Client: Which surface of the target are we trying to cover?

Consultant: A sheet of strands on bacterial mannose-6-phosphate isomerase, together with its N-terminal loop. The binder is an 87-residue minibinder. Every structure here is predicted, and every verdict on binding is computed from those models rather than measured.

Client: The target sequence is: MTINTELEIGHRPWGRYEVLSVKEGYKVKRIIVVPKGKLSLQLHQYRSEHWVVVAGEAAVTNGEETLILTVNQSTYIPKQTKHRLENTTDHELVIIEVQLGSYLGEDDIVRYEDVYDRIGQNN

The starting binder is: GEEEEEEEEEALEAAAAAAAAFMEEMRERRRRYYRYLDQNNKNHHHGNNGGKLERVYEELETLEAAEQAAEAIIENVERQRRRRRHG

Folding the sequences together gives this model.
Amino acid sequence: MTINTELEIGHRPWGRYEVLSVKEGYKVKRIIVVPKGKLSLQLHQYRSEHWVVVAGEAAVTNGEETLILTVNQSTYIPKQTKHRLENTTDHELVIIEVQLGSYLGEDDIVRYEDVYDRIGQNN
Amino acid sequence: GEEEEEEEEEALEAAAAAAAAFMEEMRERRRRYYRYLDQNNKNHHHGNNGGKLERVYEELETLEAAEQAAEAIIENVERQRRRRRHG
Repeated sequence: MTINTELEIGHRPWGRYEVLSVKEGYKVKRIIVVPKGKLSLQLHQYRSEHWVVVAGEAAVTNGEETLILTVNQSTYIPKQTKHRLENTTDHELVIIEVQLGSYLGEDDIVRYEDVYDRIGQNN
Repeated sequence: GEEEEEEEEEALEAAAAAAAAFMEEMRERRRRYYRYLDQNNKNHHHGNNGGKLERVYEELETLEAAEQAAEAIIENVERQRRRRRHG
């Protein structure tokens, strides 16, 4: 019996993501954020997202709302909504992100605030 | 209006369907890993299996967390659908 354990992994200054599934109409990523890691404030034009915390604690900007989410808590991010994921703790943050939409390419992103100086970039 | 309500219901249905499909995919992957572990336990291995087994356990933890997340999404969508039907 052969087991394939290779995952598509994207490395970022805040941590990494692992692509768990890619299907027509949805893509699922596991997102791992290092202690004090902070993703860009960003928007996607063609997709919505569901975030579920599976380890740690997430500080979330979702439109005009700010939320603190812990394990098993989730949030829905509509299309064209500014959002940010931040780990304000000293422990690793892990979420599952389910993307839904007509276009799920990684270039569907507009960044507004990026502590790692990537504003205006499509990745 | 009536068109906006229909679009929201369709979006909720799509989200539930995607989460359910993803959850079943994760369950199937976990079943394959469990079969692999069962075969290795019965065969009593030597050599390089230690590294593969550790990666399998790490992958199982990842898949279990992903399945639990999918269940949370389904539960949340169903709560929203119940609210819409009742009020």

How does alanine 18 to valine in the binder change binding?

Consultant: It boosts predicted binding. The starting binder has no reliable placement, whereas this candidate settles with Val18, on its first helix, against the target's Tyr26 and Leu100. The larger hydrophobic side chain probably provides a foothold. This becomes the working design.

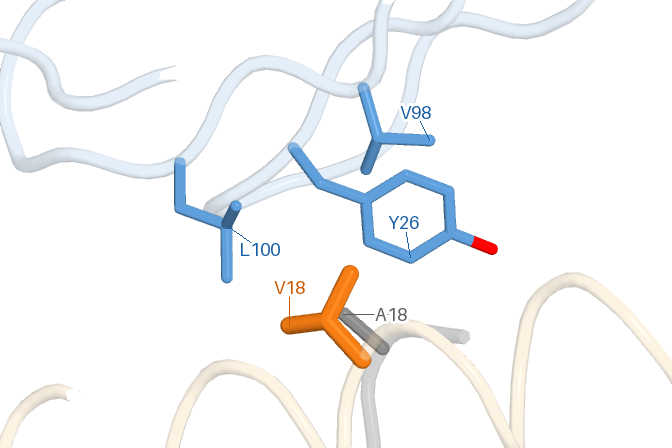
Alanine 18 to valine, with the old side chain gray, the new one orange, and target Tyr26, Val98 and Leu100 blue. Each close-up shows one of several predicted models, with close polar atoms joined by dashes; the text counts only contacts that most of the models share.

Client: Do threonine 62 to isoleucine and alanine 72 to valine make a stronger partner than the working design?

Consultant: Yes, a far stronger one in the prediction, and both stay. On the second helix, Ile62 keeps threonine's contact with target Leu20 and adds target Arg30. Val72 rests against the target's Val52 and Asn72, which alanine only grazes. Both plausibly fill space better, though their contributions can't be separated.

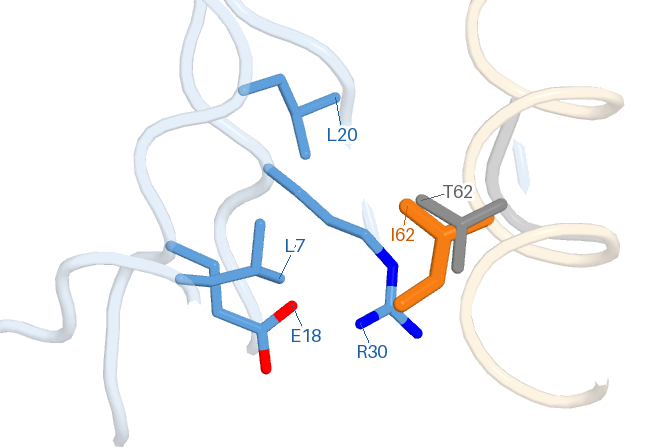
Threonine 62 to isoleucine, near target Leu20 and Arg30.

Client: Judge phenylalanine 22 to glutamate: does binding drop?

Consultant: Yes, predicted binding drops steeply. Phe22 lies against the target's Leu20, Ser21, Tyr26 and Val28; with glutamate, the binder has no dependable position. Burying a charge on this largely nonpolar patch is probably costly. Phenylalanine stays.

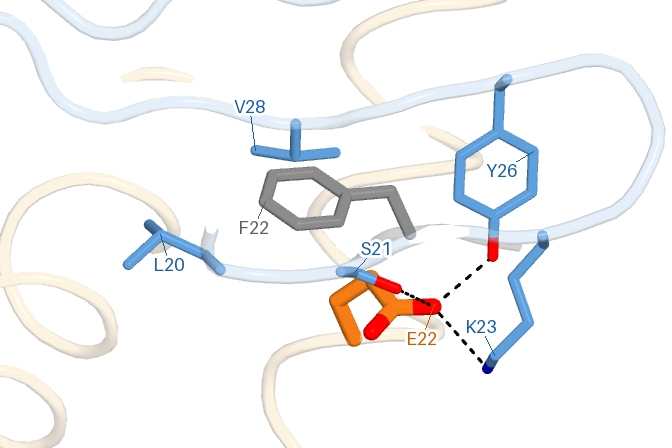
Phenylalanine 22 to glutamate, near target Leu20, Tyr26 and Val28.

Client: Does phenylalanine 22 to tyrosine improve binding, or is it a liability?

Consultant: It's a severe predicted liability and is discarded. Again the model cannot place the binder with confidence. Tyrosine adds only a hydroxyl, which suggests the patch lacks either room or a hydrogen-bond partner for it.

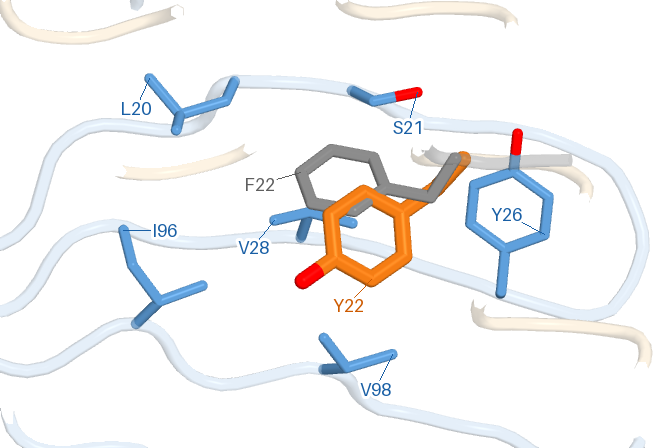
Phenylalanine 22 to tyrosine, near target Tyr26, Val28 and Val98.

Client: Is the candidate with alanine 15 to serine and alanine 65 to glutamine predicted to bind more strongly?

Consultant: Yes, it appears to, and both join the working design. Ser15 and Gln65 preserve the alanines' packing against target His50 and Val54 while adding hydrogen bonds to target His50 and Arg30, respectively. Either may help, as may a new bond from binder Lys52 to the backbone of target Ile3.

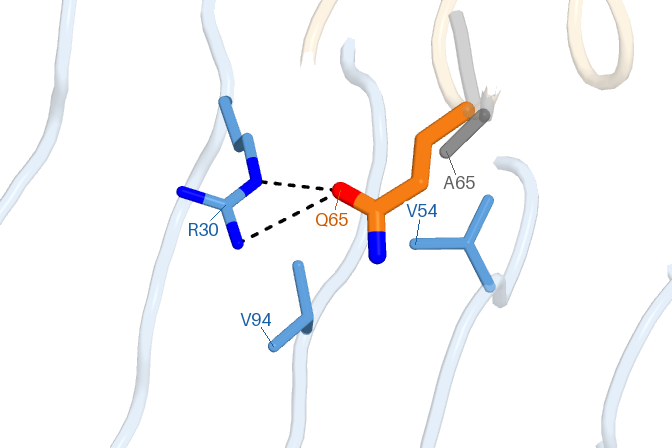
Alanine 65 to glutamine, near target Arg30 and Val54.

Client: Explain briefly how lysine 52 to leucine with alanine 69 to isoleucine changes binding.

Consultant: The pair badly erodes predicted binding, so neither is kept. Leu52 meets target Thr5 but gives up the bond to target Ile3. Ala69 already sits against the target's Val52 and Ile96, and isoleucine also reaches target Val54. That extra contact may reflect crowding.

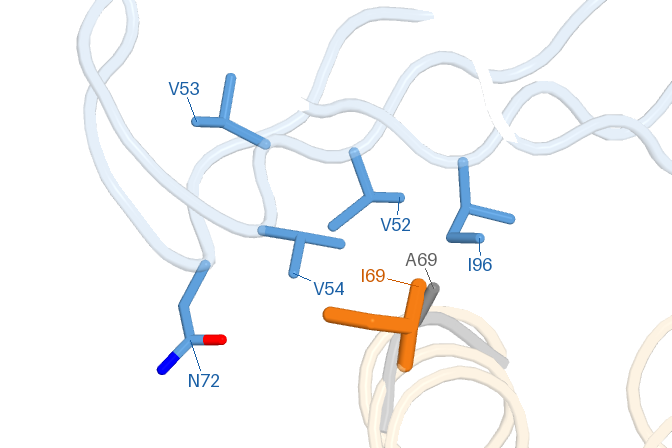
Alanine 69 to isoleucine, near target Val52, Val54 and Ile96.

Client: Do arginine 55 to proline and glutamine 65 to arginine give the target a stronger partner?

Consultant: No, a roughly equivalent one as modelled, so the working design stands. The original residues' hydrogen bonds to the target's Thr5 backbone and Arg30 both disappear, suggesting neither is essential.

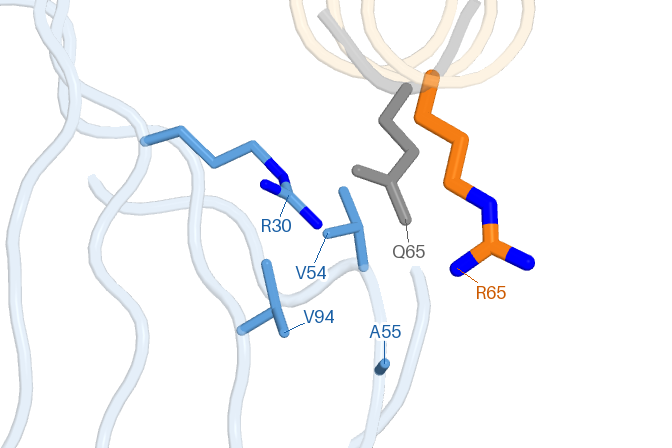
Glutamine 65 to arginine, near target Arg30 and Val54.

Client: Judge arginine 55 to asparagine with alanine 69 to tyrosine: does binding drop?

Consultant: Yes, sharply in the prediction, and both are set aside. Asn55 loses the bond to target Thr5, Tyr69 trades target Val52 for Val54, and binder Phe22 and Glu25 lose touch with target Tyr26. Since losing the backbone bond is tolerated in the previous candidate, the bulky ring is the likelier cause.

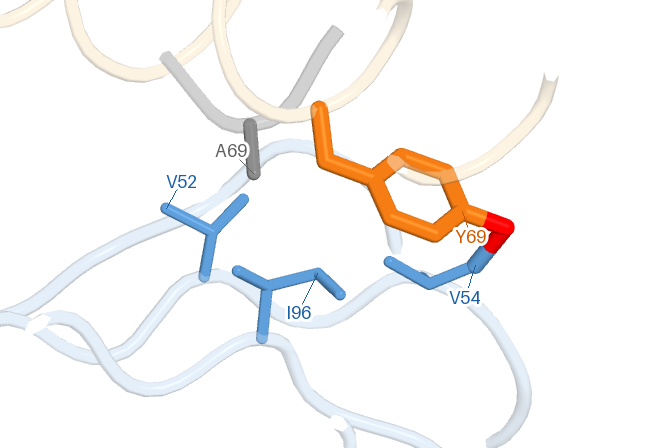
Alanine 69 to tyrosine, near target Val52, Val54 and Ile96.

Client: Do arginine 35 to leucine and lysine 52 to tryptophan improve binding, or are they a liability?

Consultant: Neither; they're computed to be neutral and aren't adopted. Contacts with the target's Met1 and Ile3 vanish, and neither new side chain finds a lasting partner. Those contacts at the loop's tip seem dispensable.

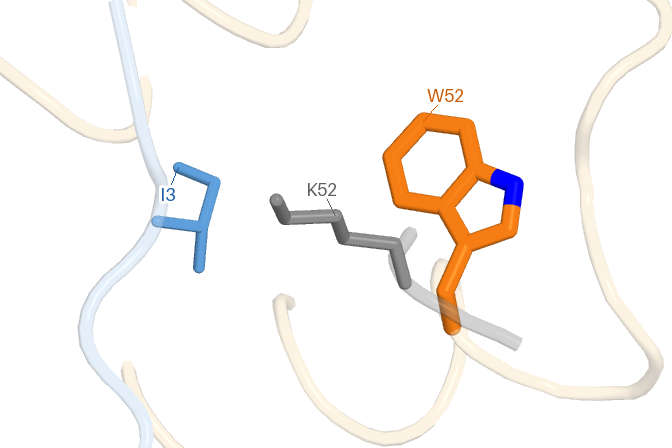
Lysine 52 to tryptophan, near target Ile3.

Client: Is the candidate with glutamate 25 to aspartate and isoleucine 62 to phenylalanine predicted to bind more strongly?

Consultant: No, it appears to bind more weakly and is dropped. The shorter Asp25 keeps a hydrogen bond to target Ser21 but loses one to target Tyr26 and the salt bridge with target Lys23. Phe62 reaches further than isoleucine, adding the target's Leu7, Glu18 and Ile96. Either lost polar contacts or an oversized ring could be responsible.

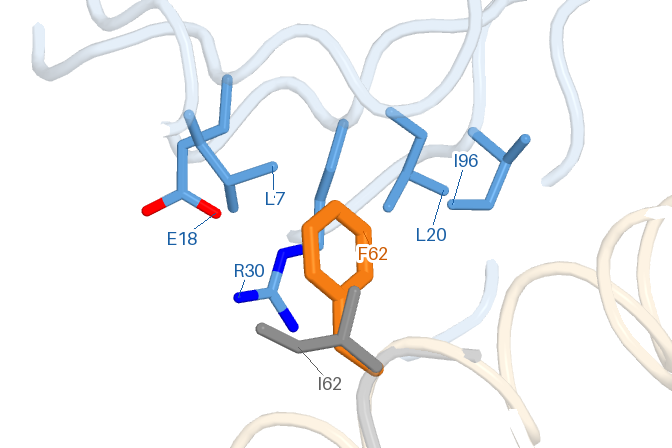
Isoleucine 62 to phenylalanine, near target Leu7, Glu18, Leu20, Arg30 and Ile96.

Client: How does glutamate 58 to tyrosine change binding?

Consultant: It leaves predicted binding about as is, so glutamate remains. Glu58 has no consistent partner, while tyrosine hydrogen-bonds to the target's Arg16 and Glu18. Such bonds may merely replace bonds to water, or be offset by contacts lost with target Lys23 and Ile3.

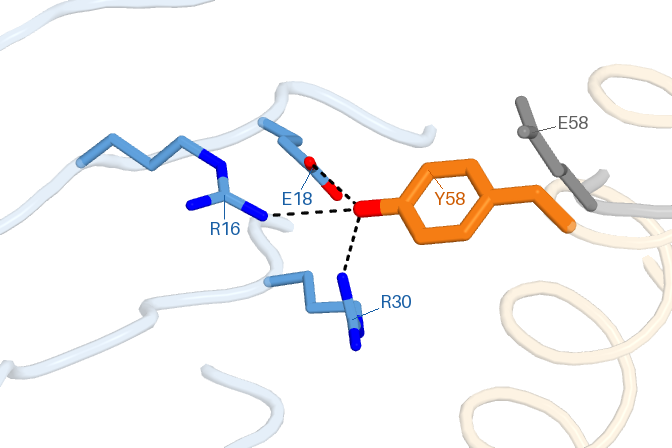
Glutamate 58 to tyrosine, near target Arg16 and Glu18.

Client: Do arginine 32 to isoleucine and alanine 69 to leucine make a stronger partner?

Consultant: No, a far weaker one is predicted, and neither carries forward. Binder position 32 only brushes the target either way. Leu69 adds contact with target Val54, but the binder loses hydrogen bonds to target Arg30 and Ile3. Leucine may be propping the helix off the sheet.

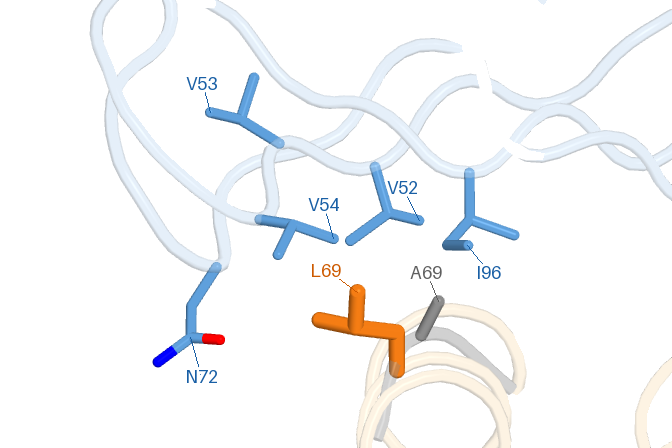
Alanine 69 to leucine, near target Val52, Val54 and Ile96.

Client: Judge serine 15 to histidine with alanine 69 to tryptophan: does binding drop?

Consultant: Yes, modelled binding falls a long way, so the working design is unchanged. His15 switches its hydrogen bond from target His50 to Ser48 and touches more surface. However, Trp69 leaves target Val52, binder Ile62 leaves target Leu20, and binder Phe22 leaves target Tyr26. The added bulk seems to disrupt existing packing.

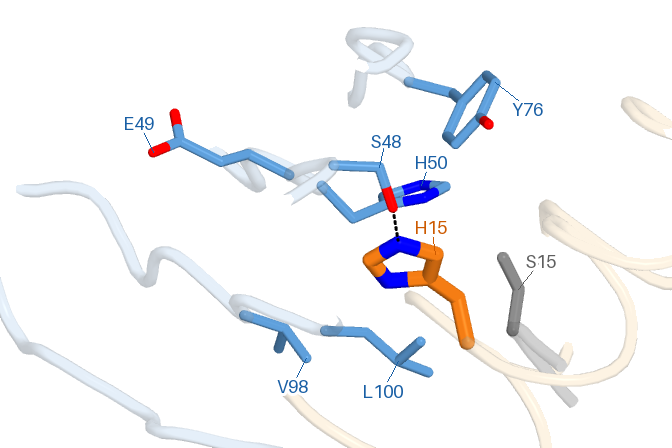
Serine 15 to histidine, near target Ser48, His50 and Tyr76.

Client: Do methionine 26 to phenylalanine and glutamate 59 to leucine improve binding, or are they a liability?

Consultant: They improve predicted binding, and both enter the working design. Met26 makes no stable contact, whereas Phe26 covers the target's Leu20, Ser21 and Val28. Leu59 meets target Thr5 and Leu7 just as glutamate does, but without a charge. Either could help by burying nonpolar surface.

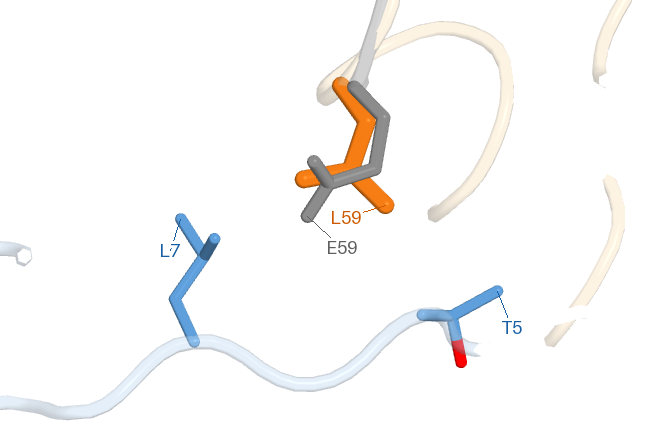
Glutamate 59 to leucine, near target Thr5 and Leu7.

Client: Is the candidate with leucine 59 to serine and alanine 66 to lysine predicted to bind more strongly?

Consultant: No, it appears far weaker and is rejected. Ser59 exchanges packing on target Thr5 and Leu7 for a backbone bond to target Asn4. Lys66 bonds to the backbone of target Leu20, a residue alanine only skims. The binder shifts, pulling its Val18 off target Leu100 and its Phe26 off target Leu20. The new bonds apparently can't repay the lost packing.

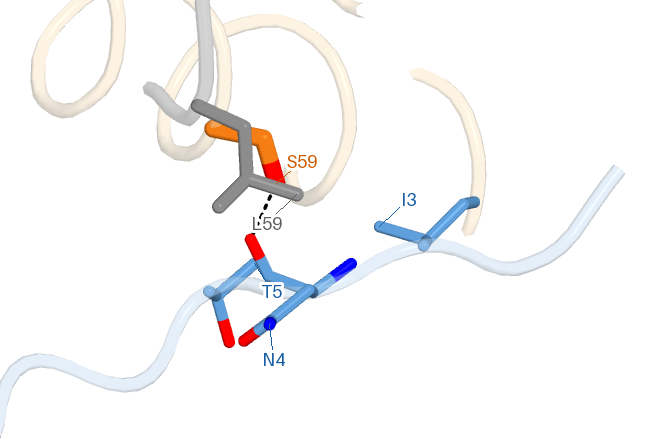
Leucine 59 to serine, with the old binder overlaid on the new pose, near target Ile3, Asn4 and Thr5.

Client: Explain how alanine 11 to aspartate with phenylalanine 22 to valine changes binding.

Consultant: Expected binding stays about level, and neither is retained. Asp11 turns a glancing contact with target Tyr76 into a hydrogen bond. Val22 loses target Val98 but holds target Tyr26 and Val28. A smaller nonpolar residue thus seems tolerable here, though binder Asp11 or Phe26 may be compensating.

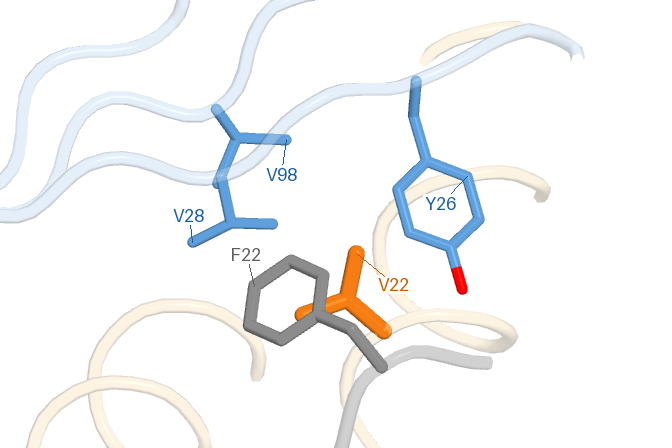
Phenylalanine 22 to valine, near target Tyr26, Val28 and Val98.

Client: Do alanine 11 to asparagine and leucine 59 to valine give the target a stronger partner?

Consultant: No, a comparable one by prediction, so neither is taken up. Asn11, like alanine, hardly reaches target Tyr76. Val59 keeps target Thr5 but loses target Leu7, a loss that new contacts elsewhere on that loop may offset.

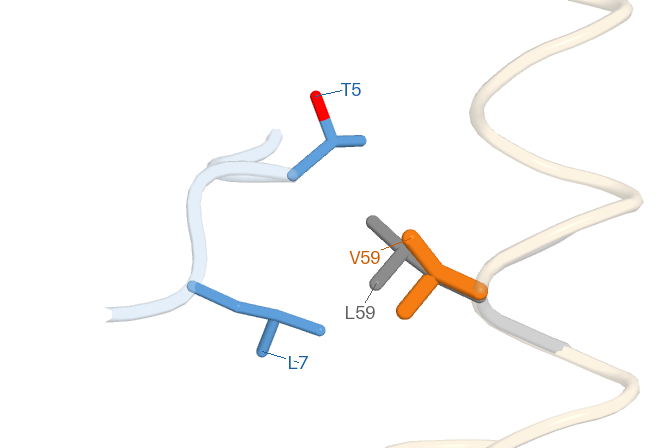
Leucine 59 to valine, near target Thr5 and Leu7.

Client: Which design comes out best overall?

Consultant: The one carrying Ser15, Val18, Phe26, Leu59, Ile62, Gln65 and Val72. It has a confidently modelled interface and is predicted to bind far better than the start.

Its sequence is: GEEEEEEEEEALEASAAVAAAFMEEFRERRRRYYRYLDQNNKNHHHGNNGGKLERVYELLEILEQAEQAAEVIIENVERQRRRRRHG

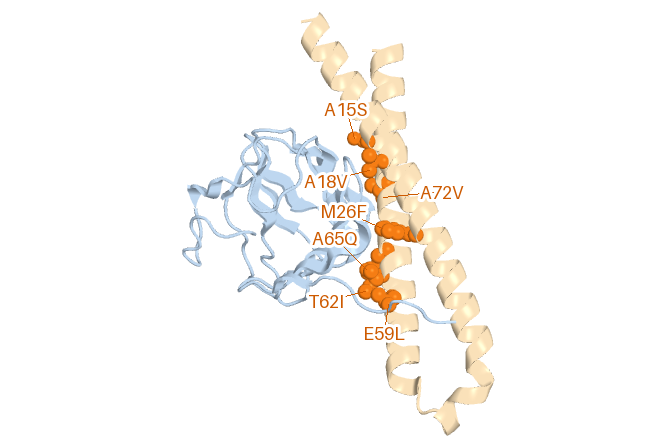
The final complex, with the target pale blue, the binder pale orange, and side chains that differ from the start as orange spheres.

Client: What does this target want from a binder?

Consultant: The predictions favor a closely fitted hydrophobic face across both helices. On the first, binder Val18, Phe22 and Phe26 cover the target's Leu20, Tyr26, Val28, Val98 and Leu100. On the second, they favor medium-sized aliphatic residues: binder Leu59 against target Leu7, Ile62 against target Leu20, and Val72 against target Val52. Binder Ser15 and Gln65 supply hydrogen bonds, though adding such bonds is no guarantee of improvement.

The predictions argue against a charge or hydroxyl at binder position 22, and for keeping alanine at 69. Every larger residue tried there fares far worse, although always alongside another substitution. Above all, they disfavor gaining new contacts at the expense of the hydrophobic packing already on the sheet.